Shaping a minibinder against an S-layer homology protein

The starting design is a helical minibinder of 79 residues, set against an S-layer homology domain-containing protein from Pseudoclavibacter, possibly just one domain of it.

Target sequence: MLRQVTFADVPEDHPQHDAIVWLSRKGITTGWAMPGGTREFRPDNQLSREAIAAFLQRLAQKGYGRIPIQADESAISFSDVPAEAPFESAIRWAAARLPSALNVSSRFRPQAPLTRQEFRAILHAFGGQRGDAVARALFHDDEPHVTRAEMAEAFYRYAGSPPIRSI

Starting binder: SEREKDVKELNKRAKERIEDSKERGKKEKIEISKKDIEKFLKEYKKIVKDYKKGKISLKELKELFKEAVKKFFFKYFNG

Here is the predicted structure of the unmutated complex.
């Protein structure tokens, strides 16, 4: 049933190729379906705050992370995330389980680019010391935002860099 | 009636969701297919009909509406 997804903008020699393919084969990301039947991952795009919420939920569904199974989602309210907003359920799920990283304001800012500082906090809240270790290994400079490729690499390393042919 | 007021408000939200999805699609260089808009409207009409007949609650109406928006529009933006 699962199809192998290839991305037109992620050639085999792309530095994050294995991480991106792993994320896709695990069902964490699907990319964008383009005219003509190709798909794009957009590895150099800034990662949005709503996207990370969706990816965290999907990762947790696959057994990754050190976060609670149960959380009170009914207490979660953001003035800029109405009930039928894109990713609303994932945002609520993530904010309830990672409140120190994702429930820090009355606004979630779903389409805003995620800062690297925010992503480090997410890695800590999601993965504990293992998340911290990944963040230290990957982020050595003052870049203000995280790219989609960097996010893929972080979670690939968090998972132990599994061989992609075993997916 | 209360049910008619609920439906009128939800009709406005449905129109907004279609337009918001088209606007976001332009920003992401994704075209929301006309076929998906038509399928959404067909499913929406069924959900509203069931609500007007008392077959589903207001809570169920809102949840089914949210799922329909997700099914036909937010699939384009799953990243």
């Amino acid at each position: 049933m699962l199809r192998q997804v290839t991305f037109a903008d992620v050639p085999e020699d792309h530095p994050q190729h294995d991480a991106i393919v792993w994320l896709s084969r695990k069902g964490i990301t699907t990319g964008w379906a383009m005219p003509g039947g190709t798909r794009e991952f957009r590895p150099d795009n800034q990662l949005s705050r709503e996207a990370i919420a969706a990816f965290l939920q999907r990762l947790a569904q696959k057994g990754y992370g050190r976060i609670p199974i149960q959380a009170d989602e009914s207490a979660i309210s953001f003035s800029d995330v109405p009930a039928e907003a894109p990713f609303e359920s994932a945002i609520r799920w993530a904010a309830a389980r990672l409140p120190s990283a994702l429930n820090v304001s009355s606004r979630f800012r779903p389409q805003a680019p995620l800062t690297r500082q925010e992503f480090r906090a997410i890695l800590h809240a999601f993965g504990g010391q293992r998340g911290d270790a990944v963040a230290r290994a990957l982020f050595h400079d003052d870049e203000p935002h995280v790219t989609r490729a960097e996010m893929a690499e972080a979670f690939y390393r968090y998972a132990g860099s599994p061989p992609i042919r075993s997916i | 009636s209360e049910r008619e007021k609920d439906v009128k408000e939800l009709n406005k939200r449905a129109k907004e969701r279609i337009e918001d999805s088209k606007e976001r699609g332009k920003k992401e260089k994704i075209e929301i297919s006309k076929k998906d808009i038509e399928k959404f409207l067909k499913e929406y009409k069924k959900i509203v009909k069931d609500y007007k007949k008392g077959k589903i609650s207001l809570k169920e109406l809102k949840e089914l509406f949210k799922e329909a928006v997700k099914k036909f529009f937010f699939k384009y933006f799953n990243g």

The binder's first helix forms salt bridges from Arg13 and Arg24 to the target's Glu84 and Glu50, and a hydrogen bond from Glu28 to the target's Trp32. Its third helix rests on the target loop around Glu84 and Pro86, while the backbone of its C-terminal tail reaches the target's Gly31, Arg58 and Arg148. Every structure and outcome here is computed, with nothing measured in a lab. Each trial mutates the baseline, meaning the best design so far.

1. Is Lys29Trp + Val69His + Tyr76Leu + Gly79Tyr predicted to make a better binder? The binder's Lys29, Val69 and Tyr76 only graze the target, while Gly79 hydrogen-bonds through its backbone to the target's Gly31 and Arg148. No, the prediction is worse. No reliable pose emerges, and the blame cannot be pinned on any one mutation.

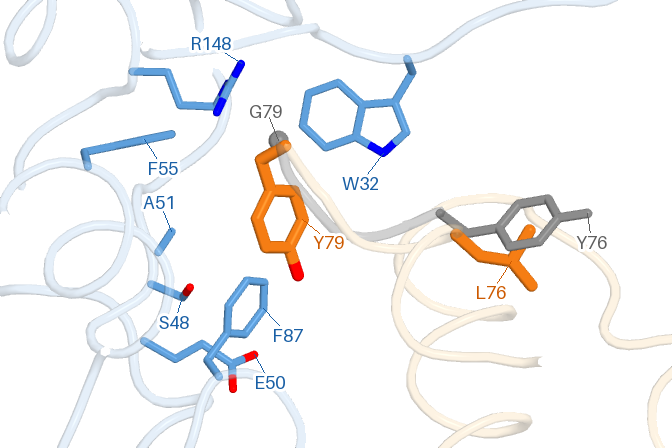
Gly79Tyr and Tyr76Leu, with old side chains in gray, new ones in orange and target residues, including Trp32, Glu50 and Phe87, in blue. In every panel, a dashed line is a polar contact in that particular model; the text goes by what most predictions agree on, which may be fewer bonds.

2. Is Arg13Asp + Arg17Gly + Glu28Arg + Tyr76Phe worth pursuing? Both original arginines meet the target's Glu84, Glu28 bonds to its Trp32 and Arg42, and Tyr76 brushes Trp32. No, it is predicted to bind worse, and its placement is uncertain. Putting acid near Glu84 and base near Arg42 could cause repulsion, and glycine may weaken the helix, but these effects are not separated.

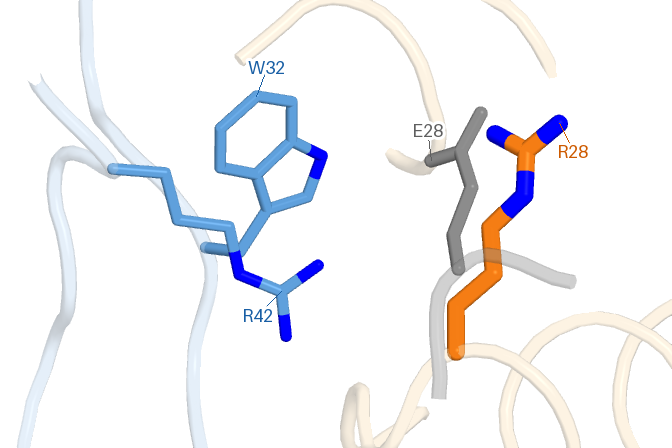
Glu28Arg beside the target's Trp32 and Arg42.

3. What does Phe74Tyr do to affinity? The binder's Phe74, in the third helix, lies against the target's Glu84, Ala85 and Pro86. There is no discernible predicted effect. Tyrosine keeps that packing and adds a hydrogen bond to the Glu84 backbone, which may only repay the cost of taking its hydroxyl out of water.

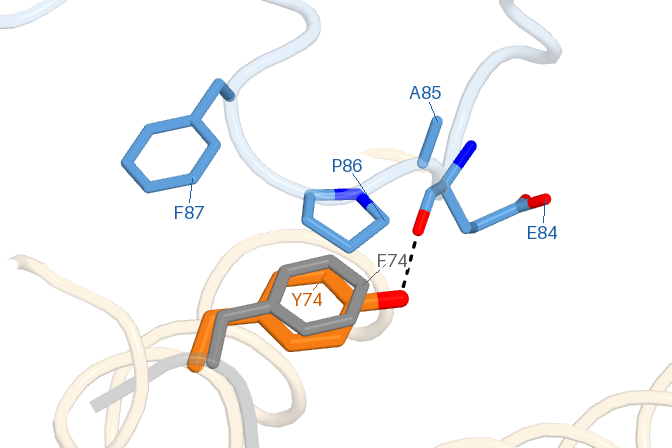
Phe74Tyr against the target loop from Glu84 to Phe87.

4. Does Phe77Met, at a tail position that just brushes the target's Phe87, tighten or loosen binding? Seemingly neither, in the model. Methionine packs against Pro86 and Phe87, but the binder's Phe74 slips off Glu84 and Ala85, and Glu28 rearranges its contacts. Gains and losses may cancel.

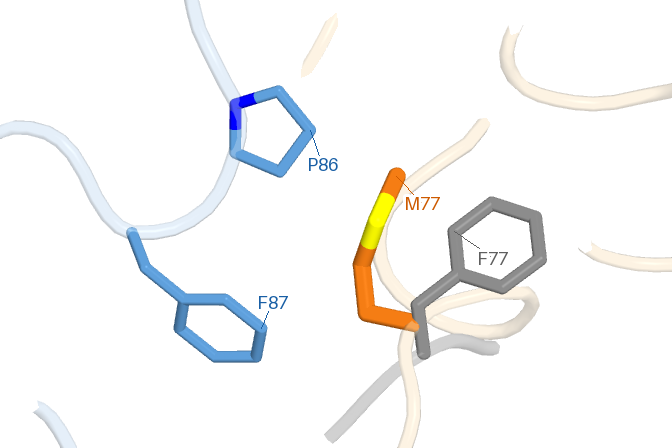
Phe77Met near the target's Pro86 and Phe87.

5. Is Glu2Gln, at the start of the first helix and without lasting target contact, expected to improve the binder? No, the prediction is comparable. Glutamine also stays clear of the target, so this charge probably matters little to the interface.

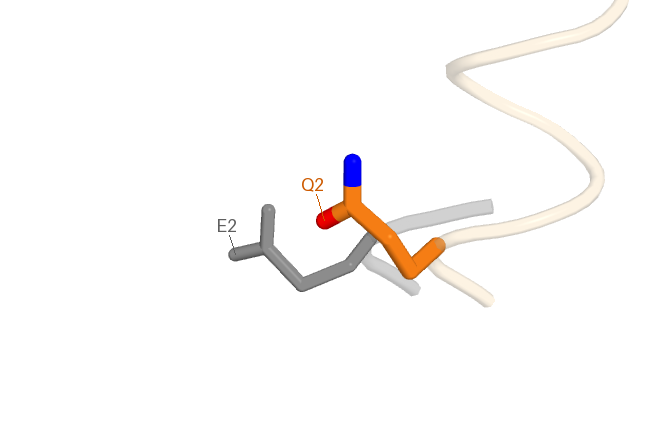
Glu2Gln, with no target residue close enough to draw.

6. Is Asn78Val worth taking further? This tail residue hydrogen-bonds through its backbone to the target's Arg58. No, predicted binding is worse, with no dependable pose. Valine branches close to the backbone and may hinder the shape the tail needs.

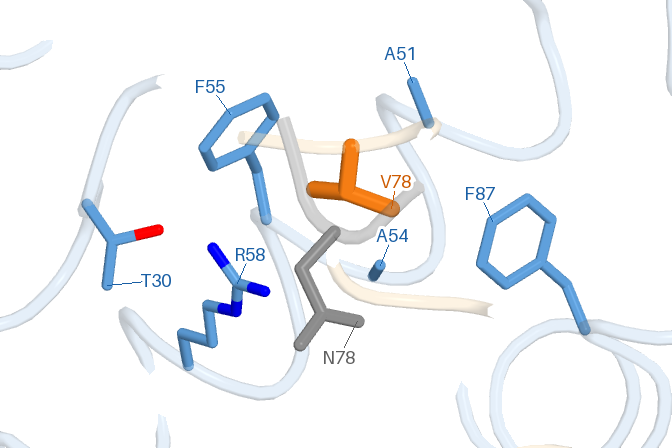
Asn78Val among the target's Thr30, Phe55, Arg58 and Phe87.

7. How does affinity respond to Asn78Gly, at that same backbone link to Arg58? The model shows no clear change. Glycine's backbone bonds to the target's Arg148 instead, while the binder's Gly79 gives up that partner and gains Thr30. The asparagine side chain looks dispensable here, which suggests that valine's problem is its shape.

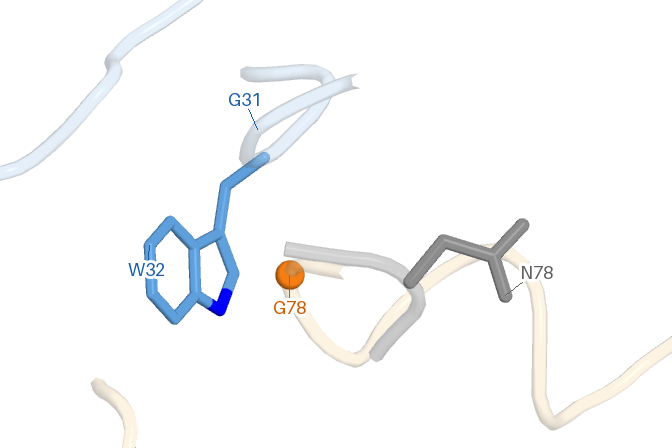
Asn78Gly near the target's Gly31 and Trp32, with the old binder laid onto the new pose.

8. Is binding tighter or looser with Arg24Tyr, which replaces the first helix's salt bridge partner for the target's Glu50? Looser, by the look of the prediction. The binder no longer settles into a convincing position. Tyrosine cannot supply a positive charge, so the salt bridge may be an important anchor.

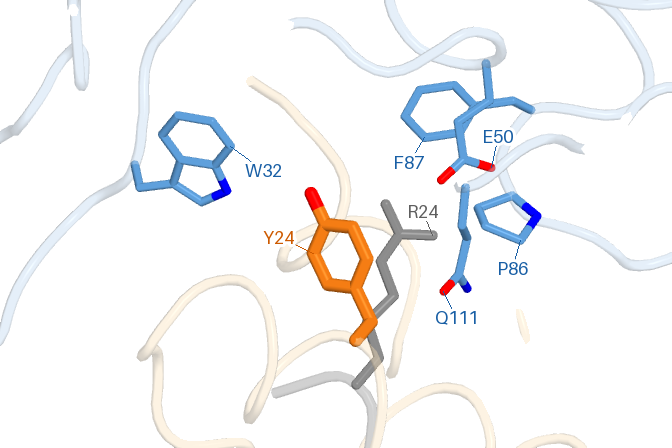
Arg24Tyr near the target's Trp32, Glu50 and Gln111.

9. Does Tyr76Leu alone give a better predicted binder? The tyrosine ends the third helix and only skims the target's Trp32. No, the two are comparable. Leucine's contact is just as faint, though a few others shift nearby. This mutation by itself therefore does not account for trial 1.

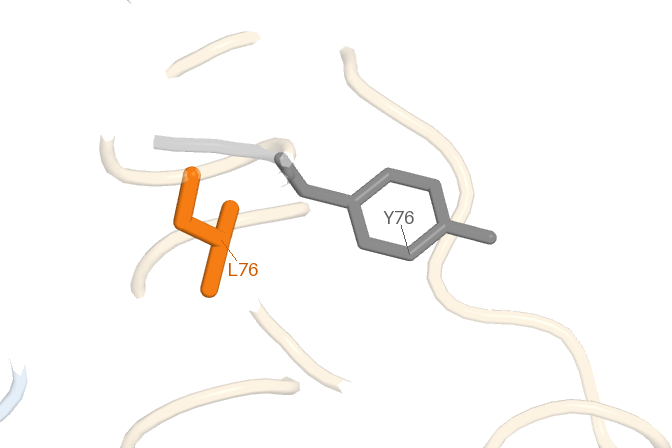
Tyr76Leu, with no target residue near enough to show.

10. Is Gly79Asp worth pursuing? The terminal glycine offers only backbone bonds, to the target's Gly31 and Arg148. Yes, it is predicted to bind better, and it becomes the baseline. Aspartate forms a salt bridge with Arg58, packs against Phe55 and Phe87, and bonds backbone to backbone with Thr30. A side chain here probably secures the tail, outweighing the lost salt bridge between the binder's Lys66 and the target's Glu88.

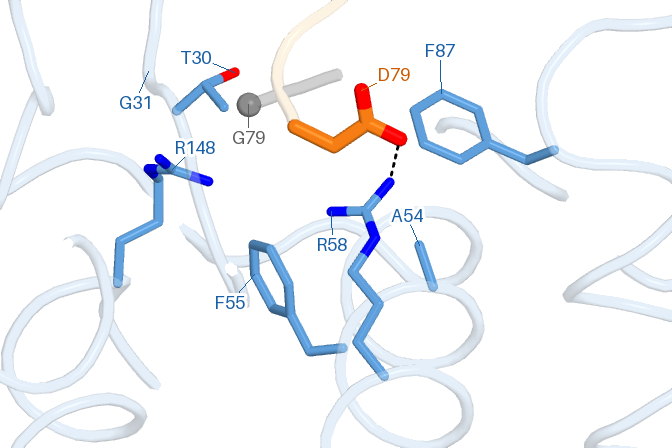
Gly79Asp among the target's Thr30, Phe55, Arg58 and Phe87.

11. What is the effect on affinity of Lys62Leu, at a third-helix position with no steady hold on the target? Predicted affinity increases, and the mutation joins the baseline. Leucine makes no steady contact either, so the interface offers no direct explanation. It might stabilize the binder's own fold.

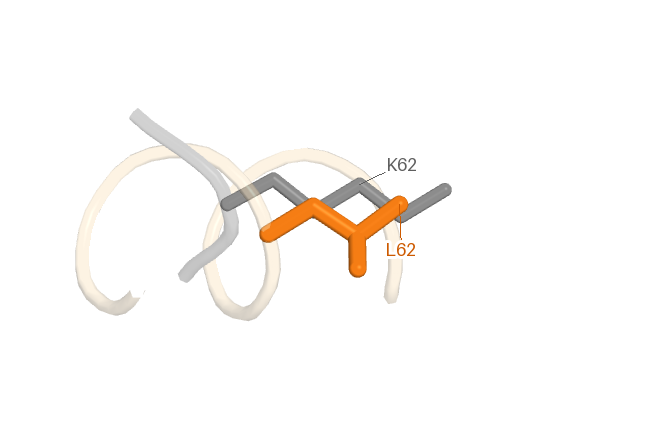
Lys62Leu, with no target residue within drawing range.

12. Does Arg17Leu + Arg24Tyr + Lys66Asn + Asp79Gln tighten or loosen binding? In the baseline, Arg17 and Lys66 lean on the target's Glu84, Arg24 pairs with its Glu50, and Asp79 with its Arg58. Predicted binding loosens sharply. Both salt bridges vanish, and Leu17 and Asn66 hardly reach the target. New hydrogen bonds from Tyr24 to Trp32 and from Gln79 to Arg148 apparently cannot compensate. Arg24Tyr is a suspect, having hurt alone, but the others may contribute.

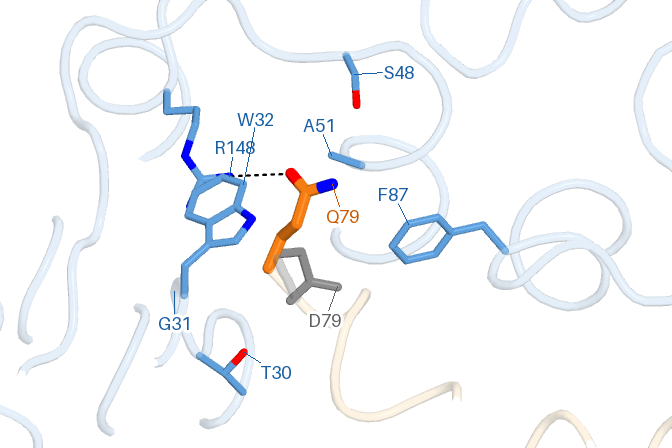
Asp79Gln near the target's Gly31, Trp32 and Arg148.

13. Is Asp79Tyr predicted to be the better binder? The aspartate pairs with the target's Arg58 and touches Phe55 and Phe87. Yes, the prediction improves, giving a new baseline. Tyrosine gives up the salt bridge but nestles among Trp32, Glu50, Ala51, Phe55 and Phe87, hydrogen-bonding to Glu50. The binder's Phe73 also gains Pro86 and Phe87, and its Lys70 bonds to Ser89. A ring with a polar tip seems to suit this largely aromatic pocket. Trial 1 had the same tyrosine, so its companions or the different background probably masked the benefit.

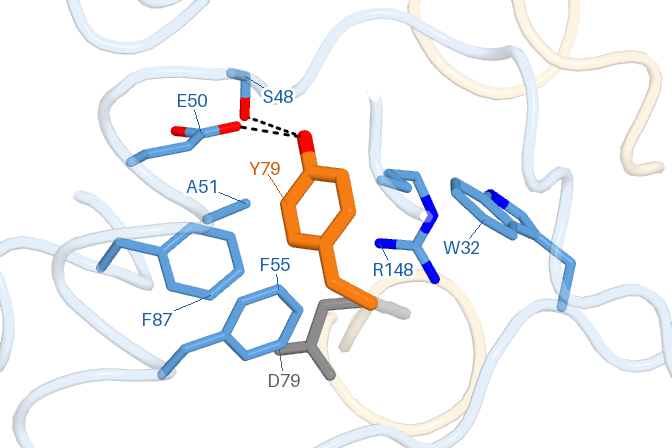
Asp79Tyr amid the target's Trp32, Glu50, Phe55 and Phe87.

14. Does Arg24Ser + Glu28Asp + Phe65Leu + Asn78Lys merit pursuing? The original residues engage the target's Glu50, Trp32, Glu84 and Arg58, respectively. No, it is predicted to bind far worse, and no trustworthy pose remains. Losing Arg24 again is a plausible cause, as is placing lysine near the target's Arg58, but neither is isolated here.

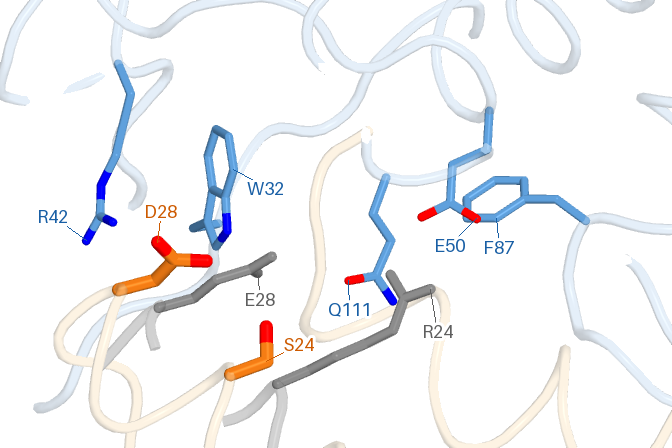
Glu28Asp and Arg24Ser near the target's Trp32, Arg42 and Glu50.

15. How does Glu28Gln affect affinity? The glutamate, at the end of the first helix, packs on and hydrogen-bonds to the target's Trp32, and shares a backbone hydrogen bond with Arg42. Predicted affinity decreases. Glutamine keeps all of these, though the binder's Lys70 and Phe73 lose their contacts. The missing negative charge near Arg42 may be what matters.

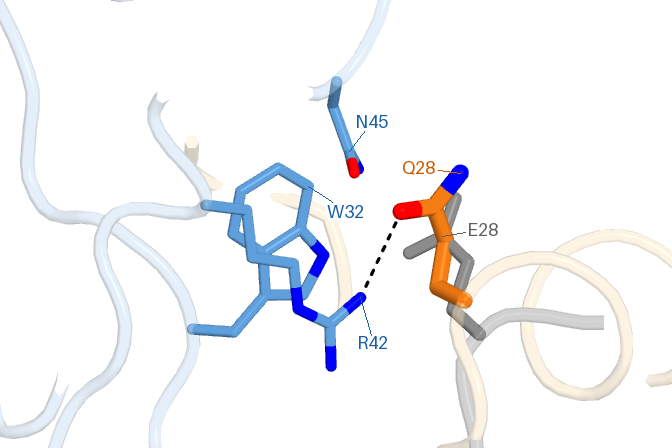
Glu28Gln beside the target's Trp32, Arg42 and Asn45.

16. With Glu28Asp, a shorter side chain at the same Trp32 and Arg42 contact, is binding tightened or loosened? Neither, as modelled. Aspartate preserves the local contacts and the charge. Lys70 and Phe73 disengage here too, so their loss is unlikely to explain the glutamine result, and charge remains the better guess.

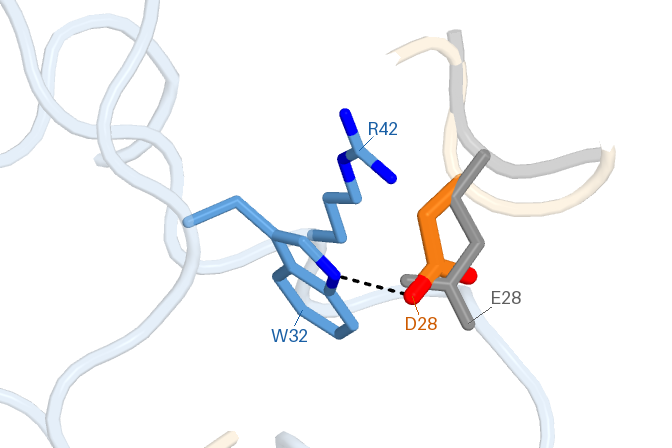
Glu28Asp next to the target's Trp32 and Arg42.

17. Is Glu28Tyr, which sets a ring where glutamate meets Trp32 and Arg42, expected to bind better? No, it is predicted to be worse. Tyrosine keeps the packing and the backbone bond but loses the hydrogen bond to Trp32. Like glutamine it is neutral, consistent with a preference for an acid.

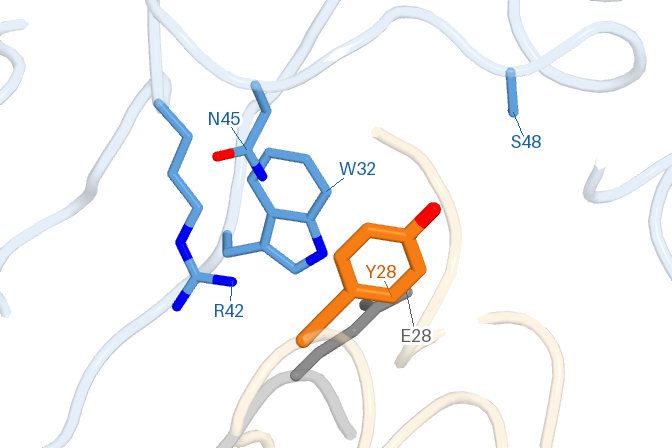
Glu28Tyr near the target's Trp32, Arg42 and Ser48.

18. Is Glu19Lys + Asp20Glu + Glu28Asp + Glu31Pro worth pursuing? The binder's Glu19 and Glu31 have no regular target partner, Asp20 grazes the target's Gln111, and Glu28 holds Trp32 and Arg42. Yes, predicted binding improves, and all four are kept. Pro31 now packs against the target's Pro35, while contacts at the other three positions are unchanged. Proline may also stiffen its loop, but the credit belongs to the group, especially as Glu28Asp alone made no clear difference.

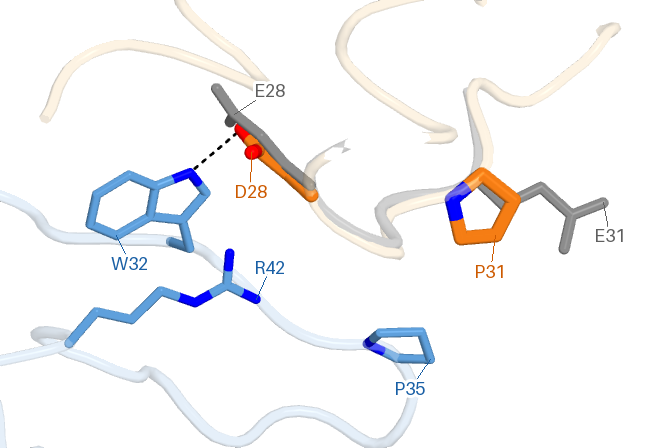
Glu28Asp and Glu31Pro by the target's Trp32, Pro35 and Arg42.

That last variant is the best overall, with a confidently modelled interface and far better predicted binding than the start. It carries Glu19Lys + Asp20Glu + Glu28Asp + Glu31Pro + Lys62Leu + Gly79Tyr.

Final binder: SEREKDVKELNKRAKERIKESKERGKKDKIPISKKDIEKFLKEYKKIVKDYKKGKISLKELLELFKEAVKKFFFKYFNY

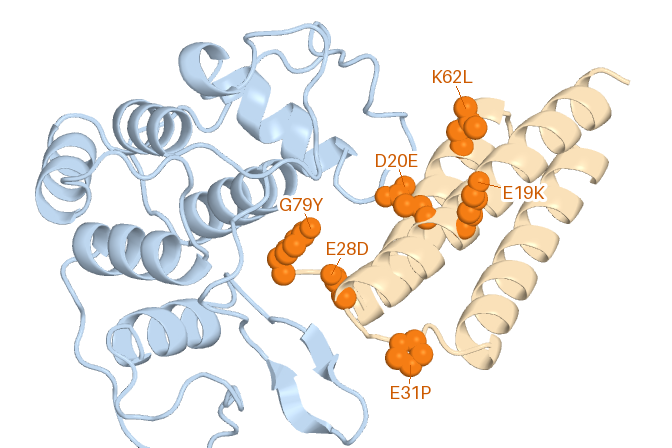
The whole final complex, with the target pale blue, the binder pale orange and side chains that differ from the start as orange spheres.

What does this target want from a binder? The predictions favor tyrosine at binder position 79, filling the pocket lined by the target's Trp32, Phe55 and Phe87 and hydrogen-bonding to Ser48 and Glu50. They favor arginine at 24 opposite the target's Glu50, an acid of either length at 28 near its Trp32 and Arg42, and asparagine or glycine at 78. Leucine at 62 helps for reasons the contacts do not reveal.

The best model also keeps the binder's Arg13, Arg17, Phe65 and Lys66 around the target's Glu84, its Phe73 and Phe74 on Pro86 and Phe87, and its Ile30 and Pro31 along the stretch from Trp32 to Pro35, though none of these is shown to be essential on its own. The predictions argue against replacing Arg24, neutralizing position 28, putting valine at 78, or changing several established contacts at once.